Mutating a nanobody against a DUF2922 domain-containing protein

How can a binder cover a greasy surface while accommodating the polar groups beside it? On the DUF2922 domain-containing protein from Peptostreptococcus, the site combined hydrophobic side chains from helix and strand with arginines and a proline-containing loop. The binder was a nanobody (VHH). All structures and binding outcomes here came from computation, and none was measured.

Target sequence: MEVRKTIAMRFKKDDGKTFNLSVRNPGPGVNEEAIKKVMDMVIEKNVFRIKGHGLIKALDAKIVETNTETYDLVL

Starting nanobody: QVQLQESGGGLVQAGGSLTLSCAVSGLPFFPQAMGWFRQAPGKEREFVAAINWDDGGTYYTDSVKGRFTISRDNAKNTVFLQMNSLKPEDTAVYYCAATLFDIDSEATFKRQALYWGQGTQVTVSS

The two are predicted to dock like this:
Amino acid sequence: MEVRKTIAMRFKKDDGKTFNLSVRNPGPGVNEEAIKKVMDMVIEKNVFRIKGHGLIKALDAKIVETNTETYDLVL
Amino acid sequence: QVQLQESGGGLVQAGGSLTLSCAVSGLPFFPQAMGWFRQAPGKEREFVAAINWDDGGTYYTDSVKGRFTISRDNAKNTVFLQMNSLKPEDTAVYYCAATLFDIDSEATFKRQALYWGQGTQVTVSS
């Protein structure tokens, strides 16, 4: 069984449109507080510029976990 | 409490080699990419190399291609820069940098680098 985590974050740009940002395999320390701090920092430090537009507001975030069970079948 | 710790700098003769390393701790997430910038006296900081953990993609500034090799550890907390065939022009303070986000280019890493080390001096004598 393989478990993968992805953080999916949504932001509002200064053009009023949404920007989606994903972080794969964020490690075991991820929690709501860490995600909020990262989103605030991303906005404050102008980390992303999309077609000339910057991020102005955090909208929401989620952690997506995917479990994969692989079978080695003899066919 | 975030720390990026460079090591391996020093004085070396032209044509020689050095290996830089950088260990990161205290990040809210594992870094998704790490890399190196350098700054010579009187010049702006310039990109040297970066590596993405997921696909192992590497990016180099043109002046170091074929001479420098960037690599990473499996634990997602240490990056290495093997510097071969060193030239006096490579003399600079080398800074480690990290981002929490995927990169697909030098430009992406330059924009997304969020955490920085204190730098390690590399001096290449002729």

Numbering is sequential along each chain, with no antibody scheme. Target residues are labelled as such, and all others belong to the nanobody.

Initially, F29 in CDR1 lay among target I7, V23, P26, V30, A34, I35 and V38. F101 in CDR3 covered target L21, V23, V38, V42, V47 and F48, while D54 and D102 formed salt bridges with target R24. Each mutant was built on the current lead, the best design up to that point, and compared with it.

The first mutant was F30Y+Q32K+T108I. F30 lay along target P26, G27 and P28, with a backbone hydrogen bond to the first of these. Q32 grazed target R24, and T108 had no lasting contact. The mutant was predicted to stabilize the complex and became the current lead. Y30 kept the old contacts and added target N25, while K32 hydrogen-bonded to the backbone of target R24. I108 stayed clear, and the D54 salt bridge disappeared. A better grip by CDR1 was the likely reason, though no single mutation could be credited.

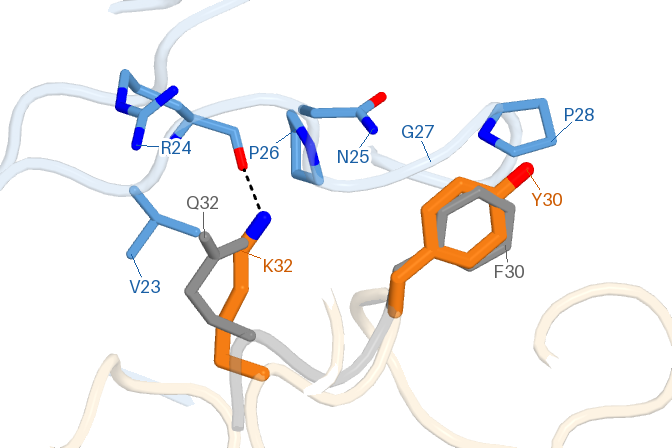
F30Y+Q32K beside target R24, N25, P26, G27 and P28, with old side chains gray, new ones orange and target residues blue. The close-ups each come from a single predicted structure, whose polar contacts are dashed; the text follows the consensus of the predictions, so the two can differ.

Y30D+A113V replaced the ring lying along target N25 to P28 and an alanine with no regular partner. The pair was predicted to destabilize the complex severely. D30 only skimmed the loop and lost the backbone hydrogen bond, while V113 hardly reached target V47. Aspartate, short and costly to strip of water, was probably a poor substitute for a broad ring.

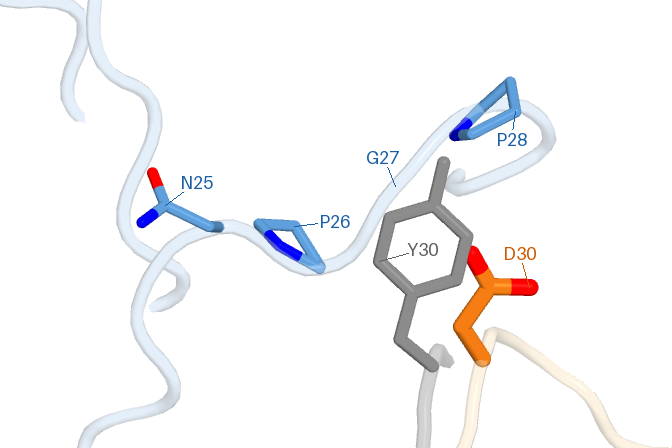
Y30D beside target N25, P26, G27 and P28.

In Y30D+R111E+Q112L, the same tyrosine changed along with R111, which rested on target V47 near the like-charged target R49, and Q112, which touched target F48. A large destabilization was predicted. The mutant could not be placed reliably, so its contacts offered no explanation, and any benefit of reversing the charge remained unseen.

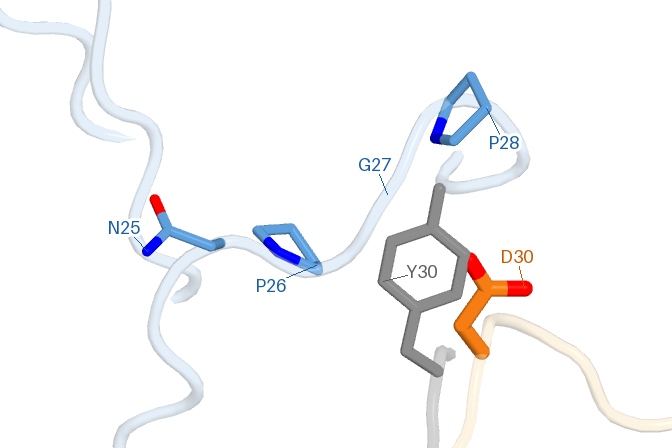
Y30D with the target loop from N25 to P28.

Y30D+K32N+R111E altered the ring on the target loop, the lysine bonded to the backbone of target R24, and the arginine on target V47. This combination was predicted to destabilize the complex greatly. The nanobody settled differently, with D30 hydrogen-bonding to target R24 and N25, while N32 and E111 made only glancing contacts. F29 lost target P26, V30 and I35, suggesting that the new polar bonds did not repay the lost hydrophobic burial.

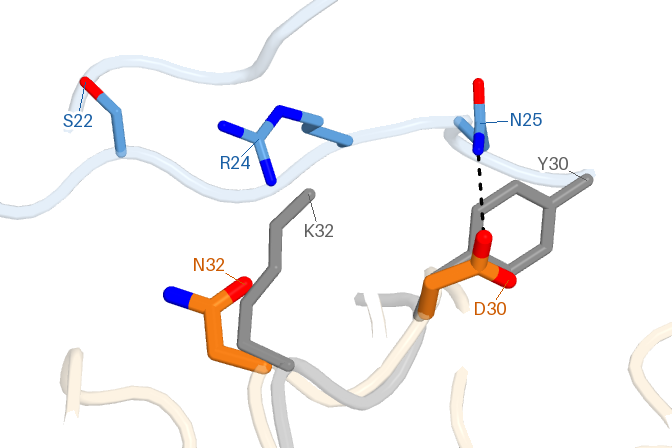
Y30D+K32N near target S22, R24 and N25, with the old binder overlaid on the new pose.

Next came Y30D+K110E+Q112N. Y30 covered the target loop, K110 had no consistent contact, and Q112 leaned on target F48. The complex was predicted to be much less stable. D30 again bonded to target R24 and N25 in a displaced arrangement, N112 hydrogen-bonded to the backbone of target F48, and E110 remained free. F29 again left target P26, V30 and I35, a plausible cause of the loss.

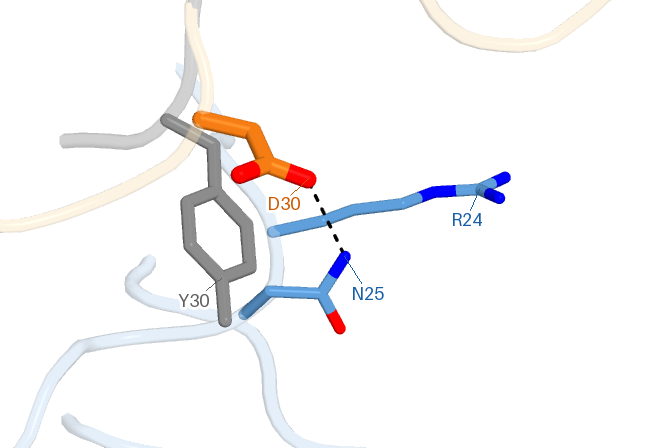
Y30D near target R24 and N25, with the old binder overlaid on the new pose.

K32L+Y115F changed the lysine bonded to the backbone of target R24 and the tyrosine resting on target M41. The prediction was a sharp destabilization, with no dependable structure. A leucine side chain cannot donate a hydrogen bond, which may have mattered, but the missing tyrosine hydroxyl could not be excluded as a cause.

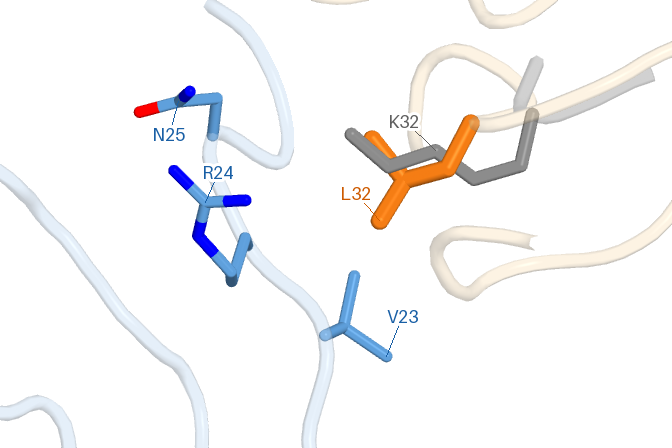
K32L beside target V23, R24 and N25.

L114N+Y115A targeted neighboring CDR3 residues: L114 touched target M41, K45 and V47, and Y115 shared target M41. These mutations were predicted to destabilize the complex substantially. The binding geometry was uncertain, but a polar amide and a small methyl group would be expected to cover this nonpolar patch poorly.

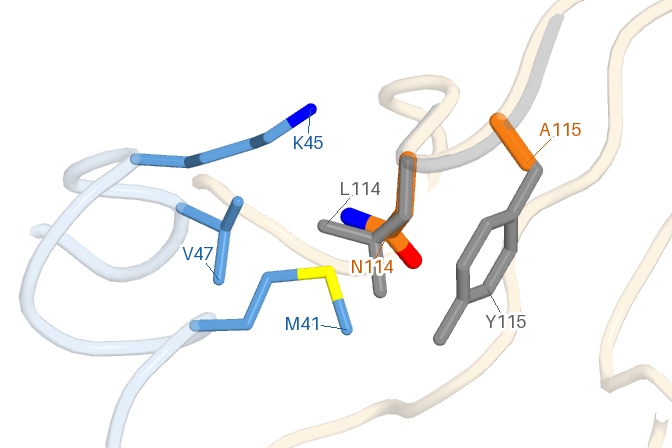
L114N+Y115A near target M41, K45 and V47, with the mutant overlaid on the earlier design's pose.

In P28M+D102E+L114Q, the proline had contacted target A34 and V38, the aspartate no longer had a stable partner, and the leucine had covered target M41, K45 and V47. Predicted stability fell steeply. E102 formed a salt bridge with target R24, but M28 kept only target A34 and Q114 only target M41. The added ion pair apparently could not offset the thinner packing.

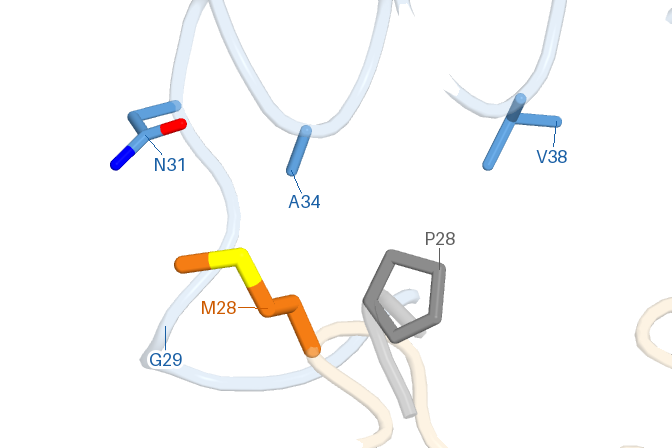
P28M near target G29, N31, A34 and V38.

F29Y+Y30S+R111I changed the ring nestled among target I7, V23, P26, V30, I35 and V38, its neighbor on the target loop, and the arginine on target V47. The mutant was predicted to destabilize the complex heavily. No trustworthy arrangement emerged. Burying a hydroxyl at position 29 or removing the ring at 30 could each have been costly.

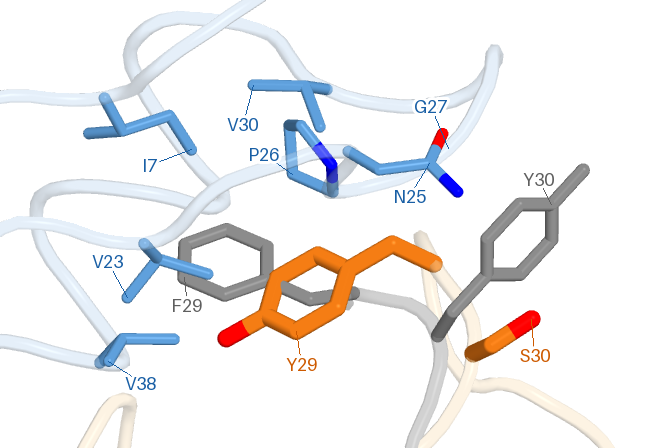
F29Y+Y30S near target I7, V23, N25, P26, V30 and V38, with the mutant overlaid on the earlier design's pose.

W53L+L114I exchanged a CDR2 tryptophan with no lasting target contact and the leucine on target M41, K45 and V47. The pair was predicted to stabilize the complex, and both mutations entered the current lead. L53 stayed off the target, and I114 kept target M41 and V47. Elsewhere, K32 added a hydrogen bond to the backbone of target N25 and F101 reached target V47, while Q112 left target F48. The benefit may have been indirect, since the mutated residues gained no contacts themselves.

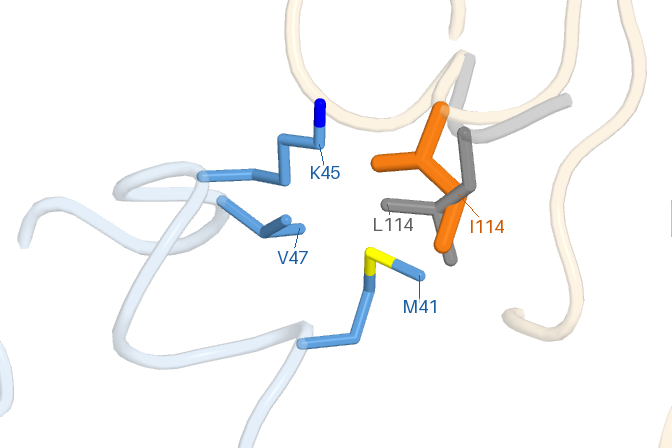
L114I beside target M41, K45 and V47.

F29V+Y30F+K32R reworked CDR1, where F29 filled the hollow around target I7 and V38, Y30 lined the target loop, and K32 bonded to the backbone of target R24 and N25. A major destabilization was predicted, and the nanobody's position was unresolved. Valine probably left much of the hollow empty, although the other mutations may have contributed.

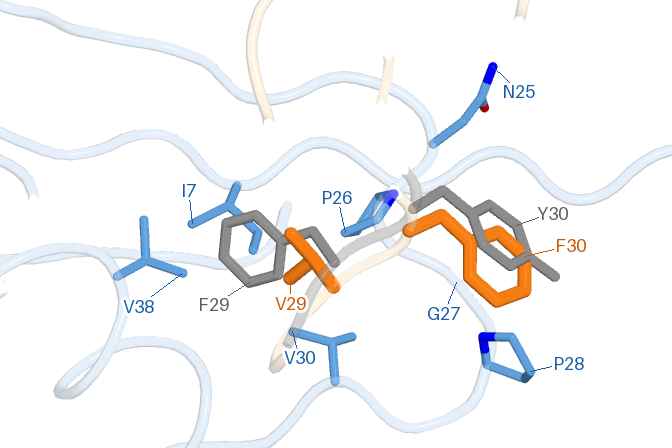
F29V+Y30F near target I7, N25, P26, G27, P28, V30 and V38.

Y30F+L100V+Q112Y involved the tyrosine along target N25 to P28, a leucine against target V38, and a glutamine now on target V47. Together they were predicted to destabilize the complex strongly. F30 held the loop except for target N25, and Y112 met target F48. V100 only brushed target V23 and V38, and F101 lost target V47. The shorter side chain at 100 may have loosened CDR3 packing.

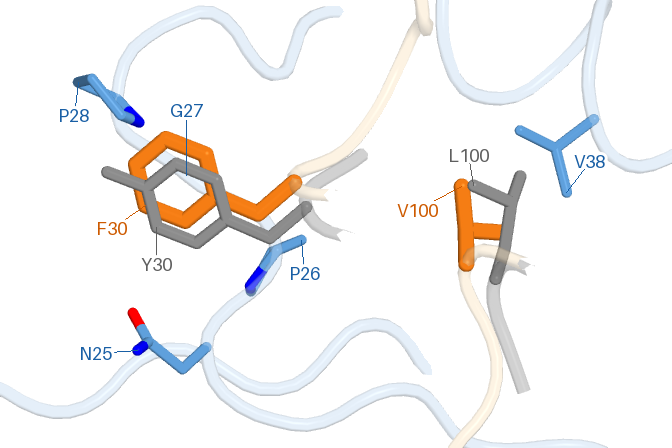
Y30F+L100V near target N25, P26, G27, P28 and V38.

With P28V+Y30F+R111D, the mutations fell on the proline against target A34 and V38, the tyrosine on the target loop, and the arginine on target V47. The model predicted a far less stable complex and gave no credible placement. Losing proline's rigidity might have disturbed CDR1, but there were no contacts to check this against.

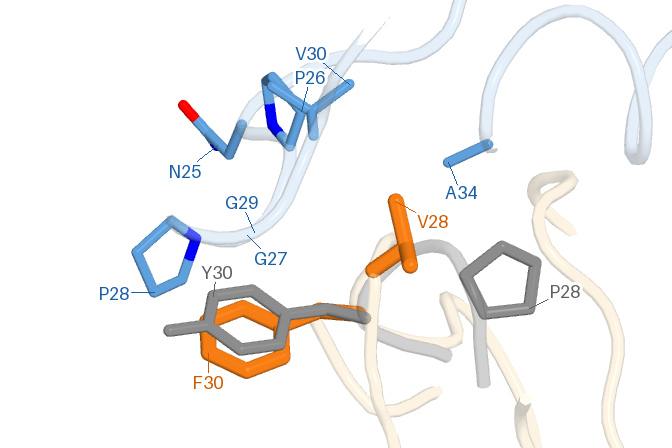
P28V+Y30F near target N25, P26, G27, P28, V30 and A34.

Y30D+K32L replaced the ring on the target loop and the lysine bonded to target R24 and N25. This mutant was predicted to destabilize the complex markedly. D30 kept the backbone bond to target P26 but covered less of the loop, and L32 lay against target R24 without hydrogen bonding. D54 regained its salt bridge, while R111 and Q112 left target V47. Keeping the backbone bond at 30 was apparently not enough.

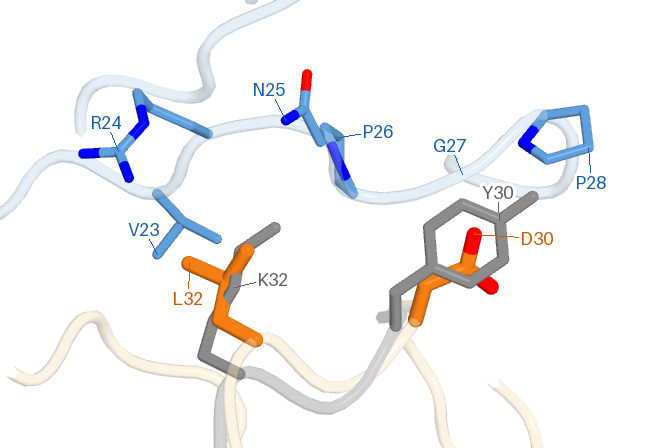
Y30D+K32L beside the target segment from V23 to P28.

In P28A+R111Y, the proline had touched target A34 and V38, and the arginine had sat on target V47 close to target R49. The outcome was a large predicted destabilization. Y111 hydrogen-bonded to the backbone of target V47 and R49 and contacted target F48, but A28 made only faint contacts, and F101 and Q112 lost target V47. Those losses, perhaps with a floppier CDR1, seemed to outweigh the tyrosine's gains.

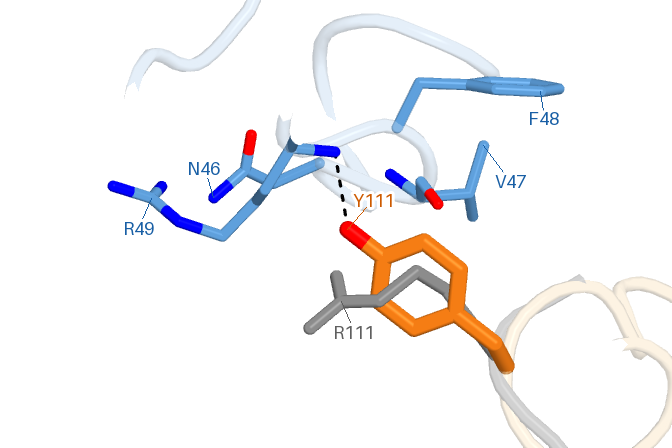
R111Y beside target N46, V47, F48 and R49.

F29W+I114L changed the phenylalanine among target I7, V23, P26, V30, I35 and V38, and the isoleucine on target M41 and V47. It was predicted to stabilize the complex and took over as the current lead. W29 kept all those partners and reached target M9, while L114 matched the isoleucine's contacts. Although Y30 lost target N25 and F101 lost target V47, fuller occupation of the hollow was the likeliest explanation. The tryptophan was not tested alone.

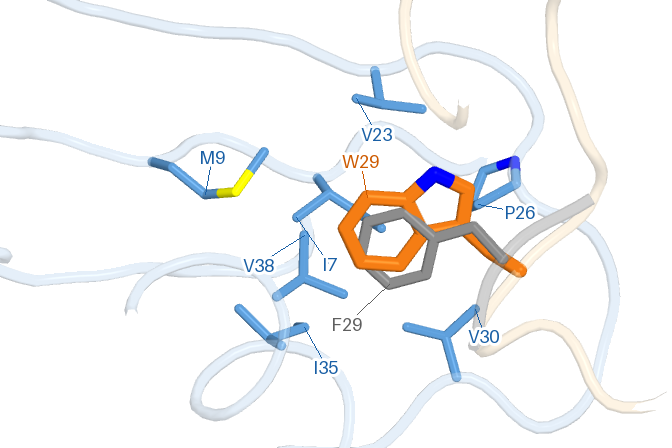
F29W among target I7, M9, V23, P26, V30, I35 and V38.

W29F+Y30D+K32Q altered the tryptophan in that hollow, the tyrosine on target P26 to P28, and the lysine bonded to target R24 and N25. The complex was predicted to lose a great deal of stability. F29 retained the hollow's contacts, even target M9, but D30 scarcely met the loop and Q32 kept only the hydrogen bond to target R24. D102 gained a salt bridge with that arginine. The weakened hold on the loop probably mattered most.

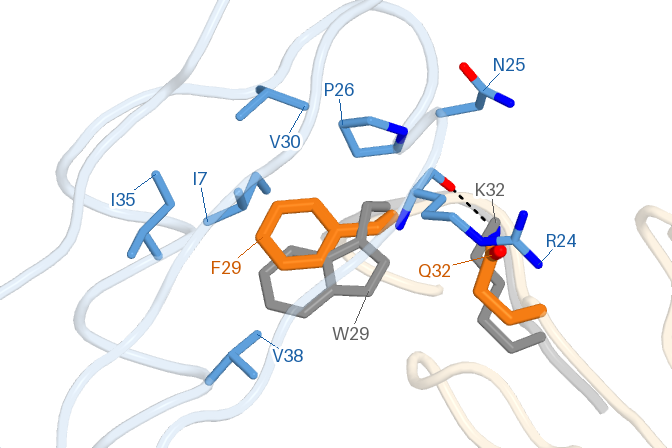
W29F+K32Q near target I7, R24, N25, P26, V30, I35 and V38.

R111D+Q112V shortened the arginine on target V47 and the glutamine on target V47 and F48. The pair was predicted to destabilize the complex, though not drastically. D111 hardly reached target V47, and V112 kept only target F48. Long polar side chains can pack through their carbon stems, and these shorter ones likely left the valine less covered.

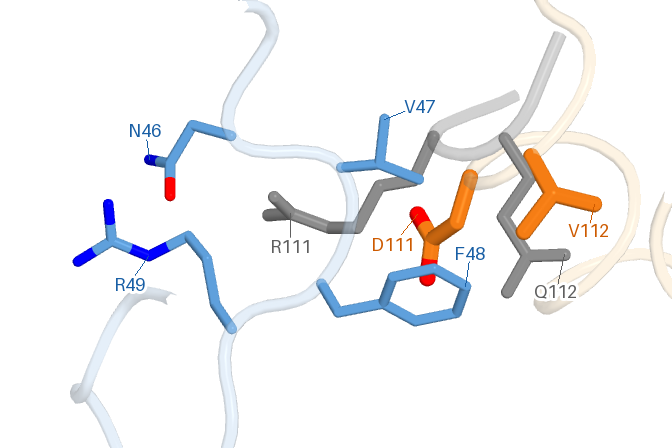
R111D+Q112V beside target N46, V47, F48 and R49.

Y30R+F101Y changed the ring on target P26 to P28 and the ring against target L21, V23, V38, V42 and F48. It was predicted to destabilize the complex severely. R30 merely grazed the loop, Y101 lost target V23 and V38, and W29 also lost target V23. A new salt bridge from D102 to target R24 did not compensate. Both the lost ring and a hydroxyl in nonpolar surroundings were plausible causes.

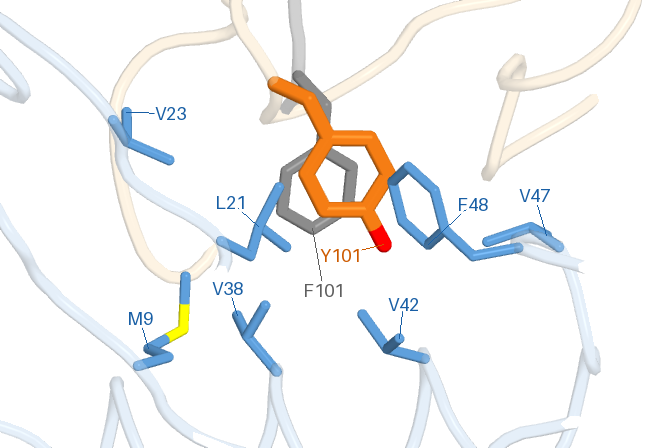
F101Y among target M9, L21, V23, V38, V42, V47 and F48.

The best design overall was the lead produced by F29W+I114L. It differed from the start by F29W+F30Y+Q32K+W53L+T108I and was predicted to form a far more stable complex, with a confidently modelled interface.

Final nanobody: QVQLQESGGGLVQAGGSLTLSCAVSGLPWYPKAMGWFRQAPGKEREFVAAINLDDGGTYYTDSVKGRFTISRDNAKNTVFLQMNSLKPEDTAVYYCAATLFDIDSEAIFKRQALYWGQGTQVTVSS

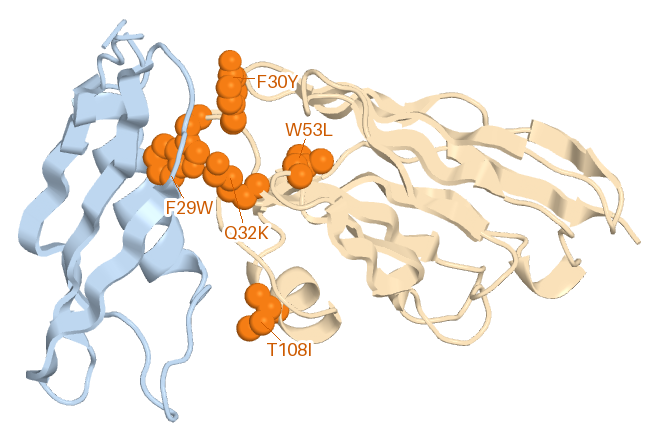
The whole final complex, with the target pale blue, the nanobody pale orange and side chains that differ from the start as orange spheres.

For this target, the predictions favored large, nonpolar aromatic anchors: tryptophan at 29 in the hollow around target I7, M9 and V38, and phenylalanine at 101 against target L21, V42 and F48. They favored tyrosine at 30 along the target's P26 loop and lysine at 32 for hydrogen bonds to the backbone of target R24 and N25. Support came from P28 and L100 on target V38, long side chains at 111 and 112 over target V47, and leucine or isoleucine at 114 with Y115 on target M41.

Because mutations always came in groups, these preferences remained inferences. The predictions argued against small or charged residues at 30, hydroxyls on the anchors, replacing P28 or K32, polar residues at 114, and giving up hydrophobic packing for a salt bridge to target R24.